The target was a bacterial phosphoglycolate phosphatase.

Target sequence: MDIRGVIFDLDGTLLDTLEDLADAANASLAHFGFPGHATNAYRYFVGEGLSILIERILPEKNRSQAEITSCMDIFLQVYGKKWDVKSKPYAGILEMLQQLQDVGLQLGILSNKPHAFTQLCVQRYFPTNTFAFIYGQREGTPKKPDPAGALEIAALMKLQPHEIVYVGDTATDMQTGNKAGMFTLGVLWGFRDRQELEINKANKIISHPSEIFTHVNRNR

Starting nanobody, numbered sequentially along its chain: DVQLVESGGGLVQAGGSLRLSCAASGFTVSSYNMYWGRQAPGKGREWVSGILKEAGIKAYASSVKGRFTISRDNAKNTLYLQMNNLKPEDTALYYCAREEGSPMHWFDYWGQGTQVTVSS

This is the structural model for those sequences.
């Protein structure tokens, strides 16, 4: 297997964004007098896009479209000011990315995070030109687990899906990579657990970012 | 037809202030993610600040956060960078840029730039 590209999820895979997302979400709930959630609960609210995140955190009786839109507006105001307070790359990520670049791999990002925040996070936390192709969620495009975004990145890389490793921390990521025909690496340092990754048929499950380079380099 | 024209640069003493302007034509500034970048002599391009079409969210490089403020005036179709407490290391050619939304080219259009020189 000749691997020439790697596509990553962002939140829970490259960046530990949990606390900043939770803080903004809890601030938006507090604005409307609703109860917040423990930070760790957000591991299960995040990953399927902003509107679904907001719907999930609202009280069941307060999930009209108008209420979702209002809460989302406050979330965006808070997160827009505080998106980079506690967020950081997971230990070993920057070193791993450098190793992949050093052997000439093309790197990409596919995230259900809004495209604007995906771009901001990448510019803030990673060296210029680390990633050749960066997609967050854009209006009018299917979100993960639809493989369209992953396949679009493969086409931009001028690679076949079997030449690409898809790296992520959730069921959604495993489904995306598998539907795209890519080799899936499920990571244990992110938001979800081994059982979820196994049930969703990760091709391999890893515990440390260095194992990404080990896998890719062995297949060169 | 897309044009970006930067102005407002100059020579300023350390600790001083300047306001840069970027007049846009051929498109509506509020419909795009807009950025300021800079390039010091002999160095690569550095992202400085951005203002996003979504909710007008503003972002800053760590080297300028708290000193620089990005804004836009939609009626004048103009992007601004207010630069306070300037330091010699801020000396650079400053340019504004528009993102096309393509993953390949997040700096697709930029002007010729405006020179900022900060003397100690």

Every structure and effect described here was computed, not measured.

The first mutant carried p.Met104Gly in the binder's CDR3. The starting nanobody could not be placed reliably on the target, so Met104 had no assignable partners. If edited this way, the binder was predicted to bind less strongly. The mutant could not be placed either, which left no contacts to explain the loss, and the start remained the parent sequence.

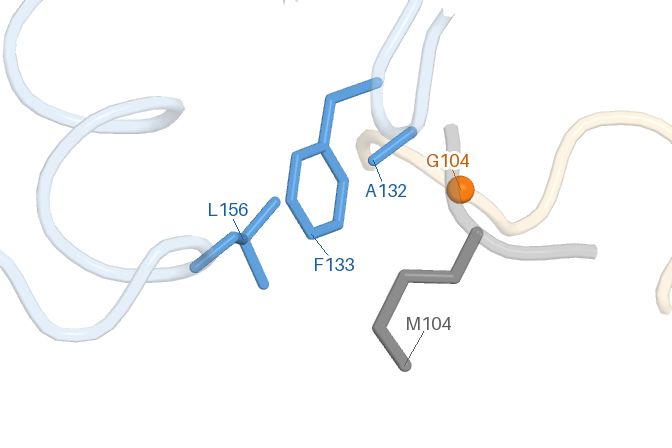
The p.Met104Gly site, with the old side chain in gray, the new residue in orange, and target Ala132, Phe133 and Leu156 in blue. Here and below, any dashes link polar atoms that lie close in one sampled model; the text follows the consensus of the predictions, so the two can differ.

The edit p.Pro103Leu replaced the neighboring CDR3 proline, whose partners were likewise unknown. The predicted call: worse. Again no dependable pose emerged. Losing the proline ring may have loosened the loop, but no contact supported that inference.

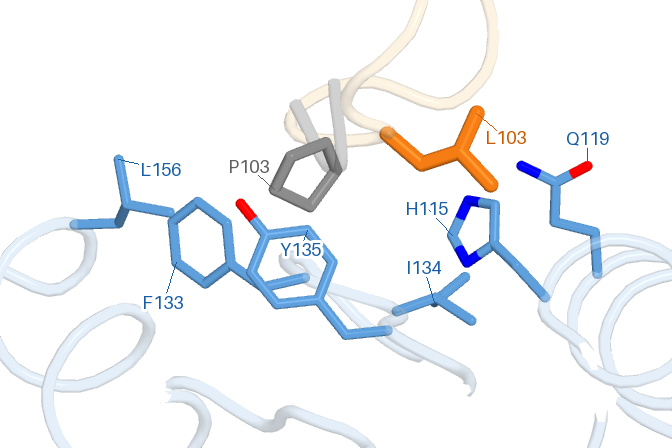
The p.Pro103Leu site with target His115, Gln119, Phe133, Ile134, Tyr135 and Leu156.

In p.Glu54Arg+p.Glu99Asp, a charge was reversed in CDR2 and an acidic side chain shortened in CDR3. Neither glutamate had defined contacts. Basically, the pair pushed predicted binding far upward, and this mutant became the parent sequence. The binder now had a defined pose, in which Arg54 formed a salt bridge with target Asp73, lay against target Met72 and hydrogen-bonded to the backbone of target Thr69. Binder Asp99 only grazed target His115. A long, positive side chain plausibly suited a helix whose aspartate would repel glutamate, although this mutant could not divide the credit between its edits.

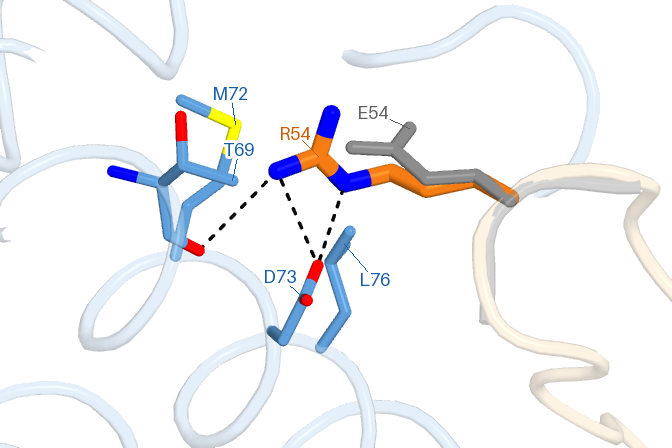
The p.Glu54Arg site with target Thr69, Met72, Asp73 and Leu76, the old binder laid onto the new pose.

The mutant p.Gly101Asp+p.Pro103Ile altered two CDR3 positions. In the parent sequence, Gly101 brushed target His115, Tyr135 and Arg138. Binder Pro103 nestled against target Phe133, Tyr135 and Leu156 and shared a backbone-to-backbone hydrogen bond with target Ile134. Introduced into the binder, these edits gave a predicted affinity that was severely compromised. No reliable pose remained. Aspartate may have crowded a turn that needed glycine, or isoleucine may have disturbed the backbone shape set by proline.

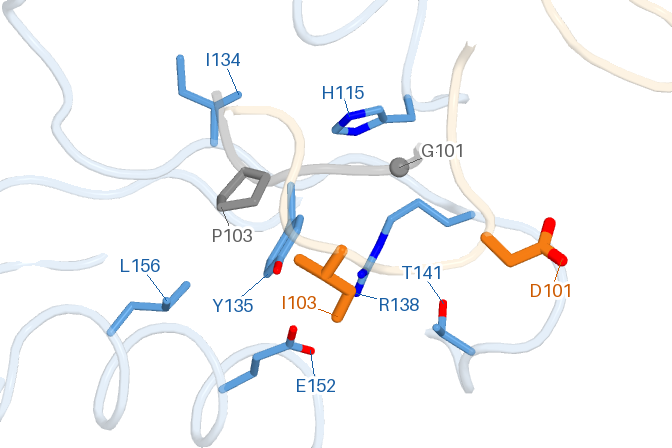
The p.Gly101Asp+p.Pro103Ile mutant laid onto the earlier pose, with target His115, Ile134, Tyr135, Arg138 and Leu156.

Next came p.Ser102Asp+p.Met104Arg. The backbone of binder Ser102 had hydrogen-bonded to target His115 and Gln119, while Met104 had rested on target Ala132 and Phe133. If given both edits, the binder was expected to bind far less strongly. Asp102 made only glancing contact with target His115 and Ile134, Arg104 kept target Phe133 alone, and binder His105 came away from target Gln119. Two new charges were probably hard to accommodate beside a largely nonpolar strand, though either might have done most of the damage.

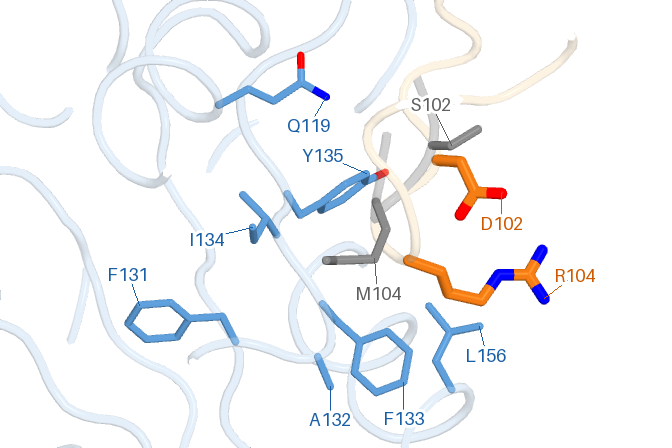
The p.Ser102Asp+p.Met104Arg sites with target Gln119, Ala132, Phe133, Ile134 and Tyr135.

The combination p.Ser102Asp+p.Pro103Ile replaced both the serine bonded to target His115 and Gln119 and the proline seated on target Phe133, Tyr135 and Leu156. The computed call: far worse. Asp102 merely skimmed target Tyr135 and Arg138, and Ile103 scarcely reached that same tyrosine. The backbone hydrogen bonds at both positions disappeared, as did the contact between binder His105 and target Gln119. Isoleucine's hydrophobicity did not preserve the packing in this pairing, which suggested that loop shape mattered too.

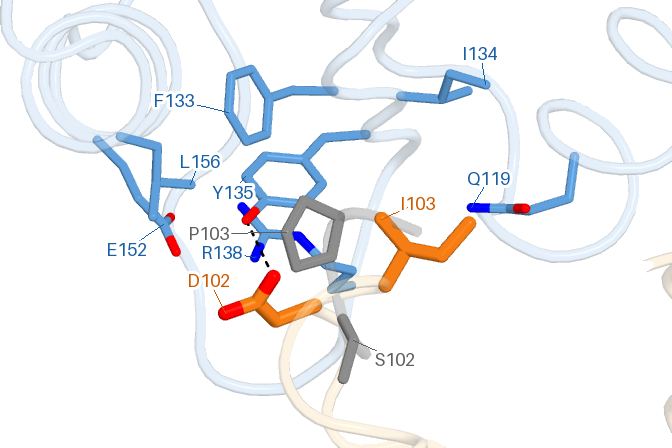
The p.Ser102Asp+p.Pro103Ile sites with target Gln119, Phe133, Ile134, Tyr135, Arg138 and Leu156.

The single edit p.Met104Phe put an aromatic ring where methionine had touched target Ala132 and Phe133. In essence, it moved predicted binding upward, and it was carried into the parent sequence. Phe104 lay against target Phe133, and its backbone gained a hydrogen bond to target Gln119, while binder His105 lost its contact with that glutamine. The stiffer, nonpolar ring may have settled against its aromatic partner in a way that positioned the backbone for the new bond.

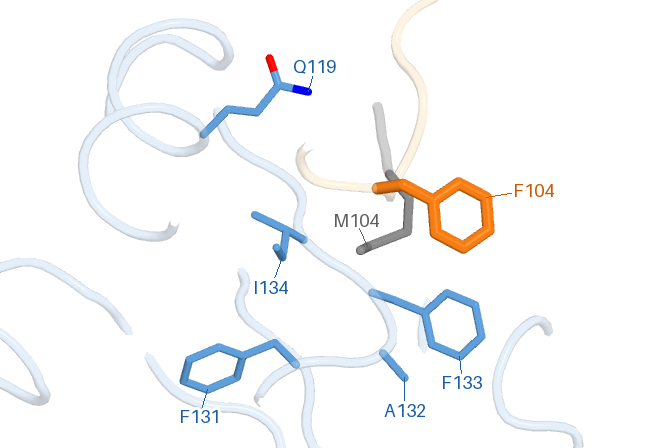
The p.Met104Phe site with target Gln119, Phe131, Ala132, Phe133 and Ile134.

With p.Tyr35Trp+p.Ala55Tyr, two side chains grew. Tyr35 in CDR1 had leaned on target Ala116, and Ala55 in CDR2 on target Asp73. Once in the binder, the pair left modelled affinity greatly reduced. Both positions kept their partners, Trp35 also reached target Leu120, and binder Ser62 gained a hydrogen bond to target Arg124. However, binder Arg54 lost its hold on target Thr69 and Met72. The added bulk probably shifted the binder, and the new contacts evidently did not compensate.

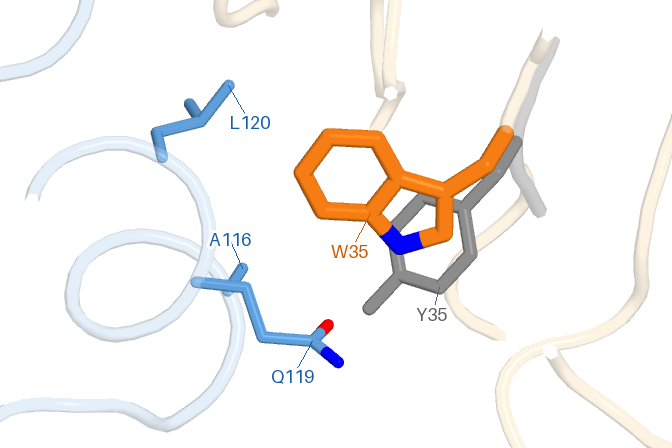
The p.Tyr35Trp site with target Ala116, Gln119 and Leu120.

The mutant p.Ala55Arg+p.Lys58His changed CDR2, where Ala55 sat against target Asp73 and Lys58 just reached target Gly80. If changed in this way, the binder was predicted to hold the target far less strongly. The complex no longer had a trustworthy arrangement, so contacts could not explain the result. Although arginine might have paired with the aspartate, both mutants that enlarged position 55 fared badly. That hinted at limited room, but each also carried a second edit.

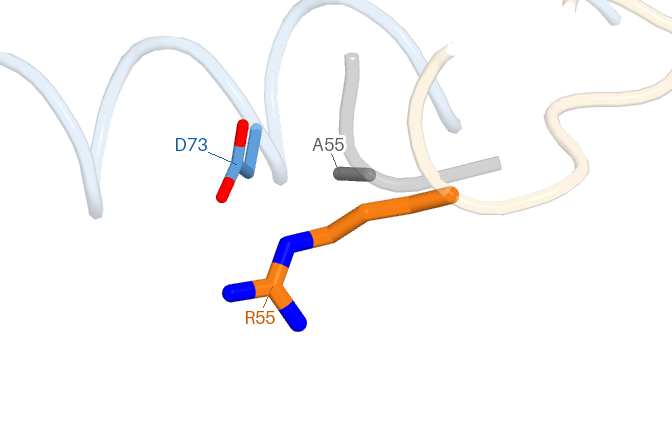
The p.Ala55Arg site with target Asp73.

The edit p.Asp99Glu restored the starting residue where binder Asp99 lightly touched target His115. The call on predicted binding: worse. The longer Glu99 pressed more fully on that histidine, and binder His105 picked up target Gln123, so added contact did not mean improvement. The shorter acid perhaps fitted the base of CDR3 with less strain. This reversal isolated a benefit of Asp99, at least alongside Arg54 and Phe104, and aspartate stayed in the parent sequence.

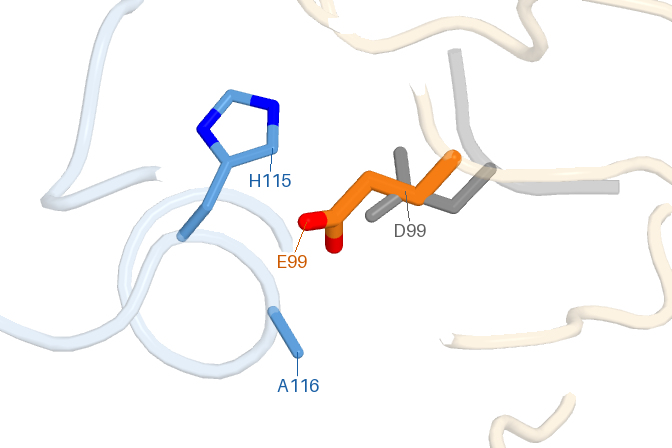
The p.Asp99Glu site with target His115 and Ala116.

In p.Lys58Gln+p.Ser102Leu, the residues replaced were a lysine that grazed target Gly80 and a serine whose backbone bonded to target His115. Overall, the edits drove expected binding downward. Gln58 and Leu102 preserved those same contacts, which therefore did not account for the decline, and neither edit could be blamed alone.

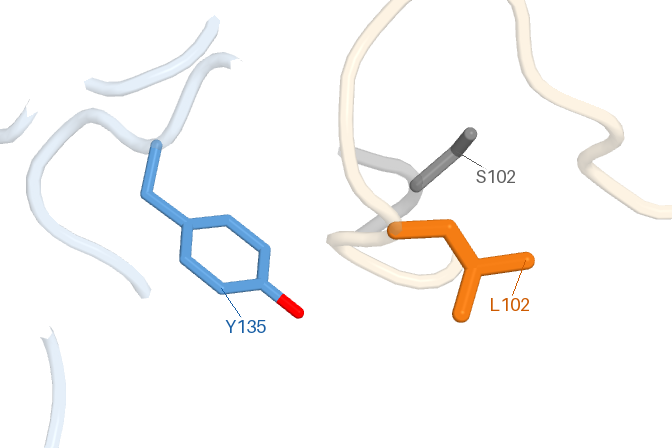
The p.Ser102Leu site with target Tyr135.

The pair p.Tyr35Ser+p.Ser102Ala removed the ring resting on target Ala116 and the hydroxyl of the serine beside target His115. Built into the binder, it gave a computed affinity that was sharply lower. The mutant had no dependable pose. Alanine could in principle have kept the backbone hydrogen bond at position 102, making lost tyrosine packing a plausible cause, but serine might also have helped to shape the loop.

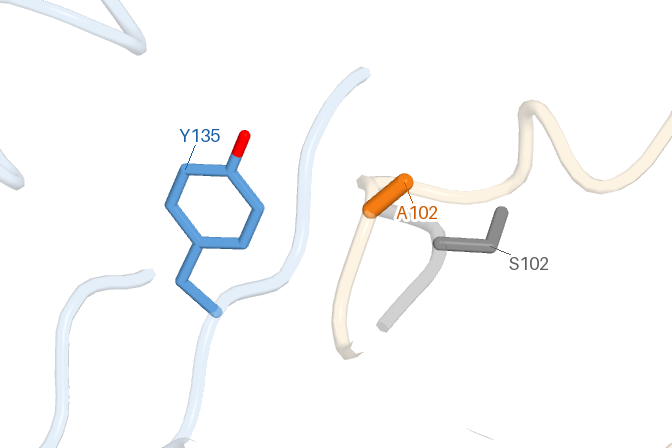
The p.Ser102Ala site with target Tyr135.

The mutant p.Ala59Val+p.Pro103Ser altered a CDR2 alanine that touched target Phe117, along with the proline that engaged target Phe133, Ile134, Tyr135 and Leu156. If it carried these edits, the binder was expected to bind less tightly. Val59 kept target Phe117 and added Leu120, but binder Tyr60 lost its backbone hydrogen bond to target Trp83. Ser103 traded all of the proline's contacts for a backbone hydrogen bond to target Arg138. Leaving the hydrophobic patch was a likely cost, although valine could also have displaced its neighbor.

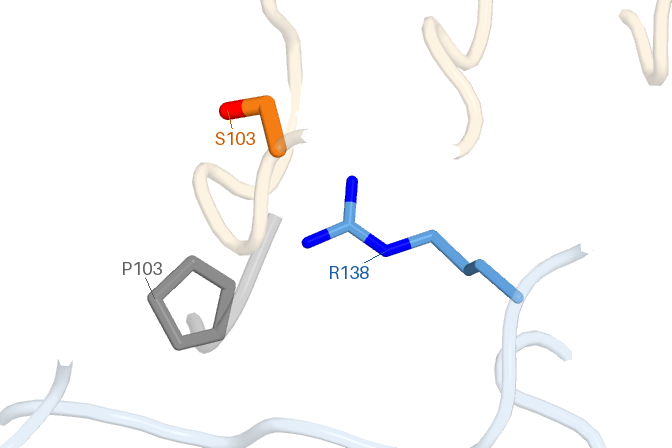
The p.Pro103Ser site with target Arg138, the old binder laid onto the new pose.

The edit p.Phe104Tyr added a hydroxyl to the residue whose ring met target Phe133 and whose backbone bonded to target Gln119. The modelled call: worse. Tyr104 retained the aromatic contact but lost the hydrogen bond. The hydroxyl was perhaps awkward in these nonpolar surroundings and moved the residue enough to pull its backbone out of reach.

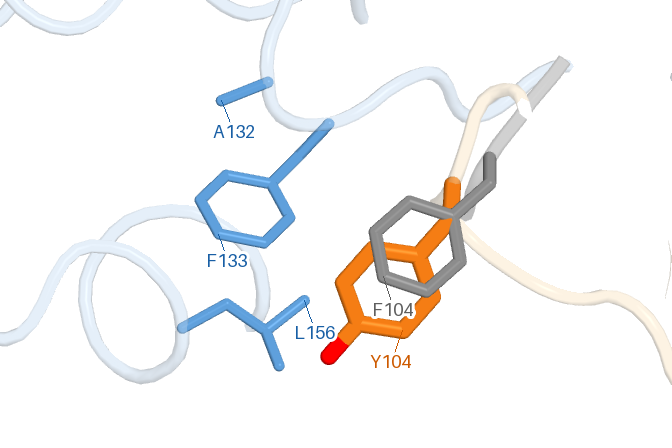
The p.Phe104Tyr site with target Ala132, Phe133 and Leu156.

In p.Pro103Met+p.Phe104Ser, both CDR3 residues covering target Phe133 were replaced; their backbones had bonded to target Ile134 and Gln119, respectively. Basically, the pair sent predicted binding steeply downward. Met103 lay against target Glu152 instead, and Ser104 found no lasting partner. Without the proline's constraint and the aromatic ring, this part of the loop probably slipped off the strand.

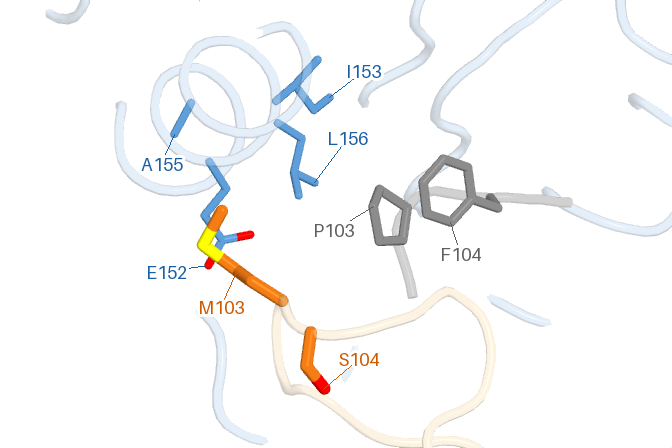
The p.Pro103Met+p.Phe104Ser sites with target Glu152, Ile153, Ala155 and Leu156, the old binder laid onto the new pose.

The best design in the series was p.Glu54Arg+p.Glu99Asp+p.Met104Phe, which had a confidently modelled interface and ranked far above the start in predicted binding.

Its sequence: DVQLVESGGGLVQAGGSLRLSCAASGFTVSSYNMYWGRQAPGKGREWVSGILKRAGIKAYASSVKGRFTISRDNAKNTLYLQMNNLKPEDTALYYCARDEGSPFHWFDYWGQGTQVTVSS

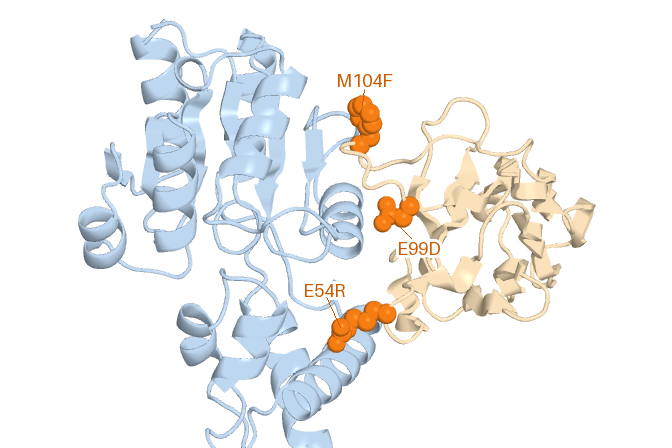
The whole final complex, with the target in pale blue, the binder in pale orange and the side chains that differ from the start as orange spheres.

The predictions favored a binder that engaged both the target's helices and its strand from Phe133 to Tyr135. At the strand, they preferred proline at binder position 103 and phenylalanine at 104, combining nonpolar packing with backbone hydrogen bonds. Beside target His115, they favored Ser102 and the shorter acid at 99. Opposite target Asp73, the favored designs placed a long, positive Arg54, although that edit was never tested alone.

Binder Tyr35, Ala55 and Ala59 supplied further packing and were varied only in pairs of edits. Among the unvaried binder residues, Trp47 engaged target Gln119, Leu120 and Gln123, Ile57 met target Leu76, and Tyr60 and Ser62 hydrogen-bonded to target Trp83 and Asp84, respectively. Salt bridges joined binder Lys53 to target Glu139 and binder Lys65 to target Asp84.

The predictions disfavored replacing binder Pro103, adding a hydroxyl to Phe104 or lengthening Asp99. On the less certain evidence of paired edits, they also argued against new charges at positions 101 to 104, bulk at 55, and either enlarging or shrinking Tyr35. They favored keeping the CDR3 backbone bonds and the Arg54 contacts intact over gaining extra contacts elsewhere.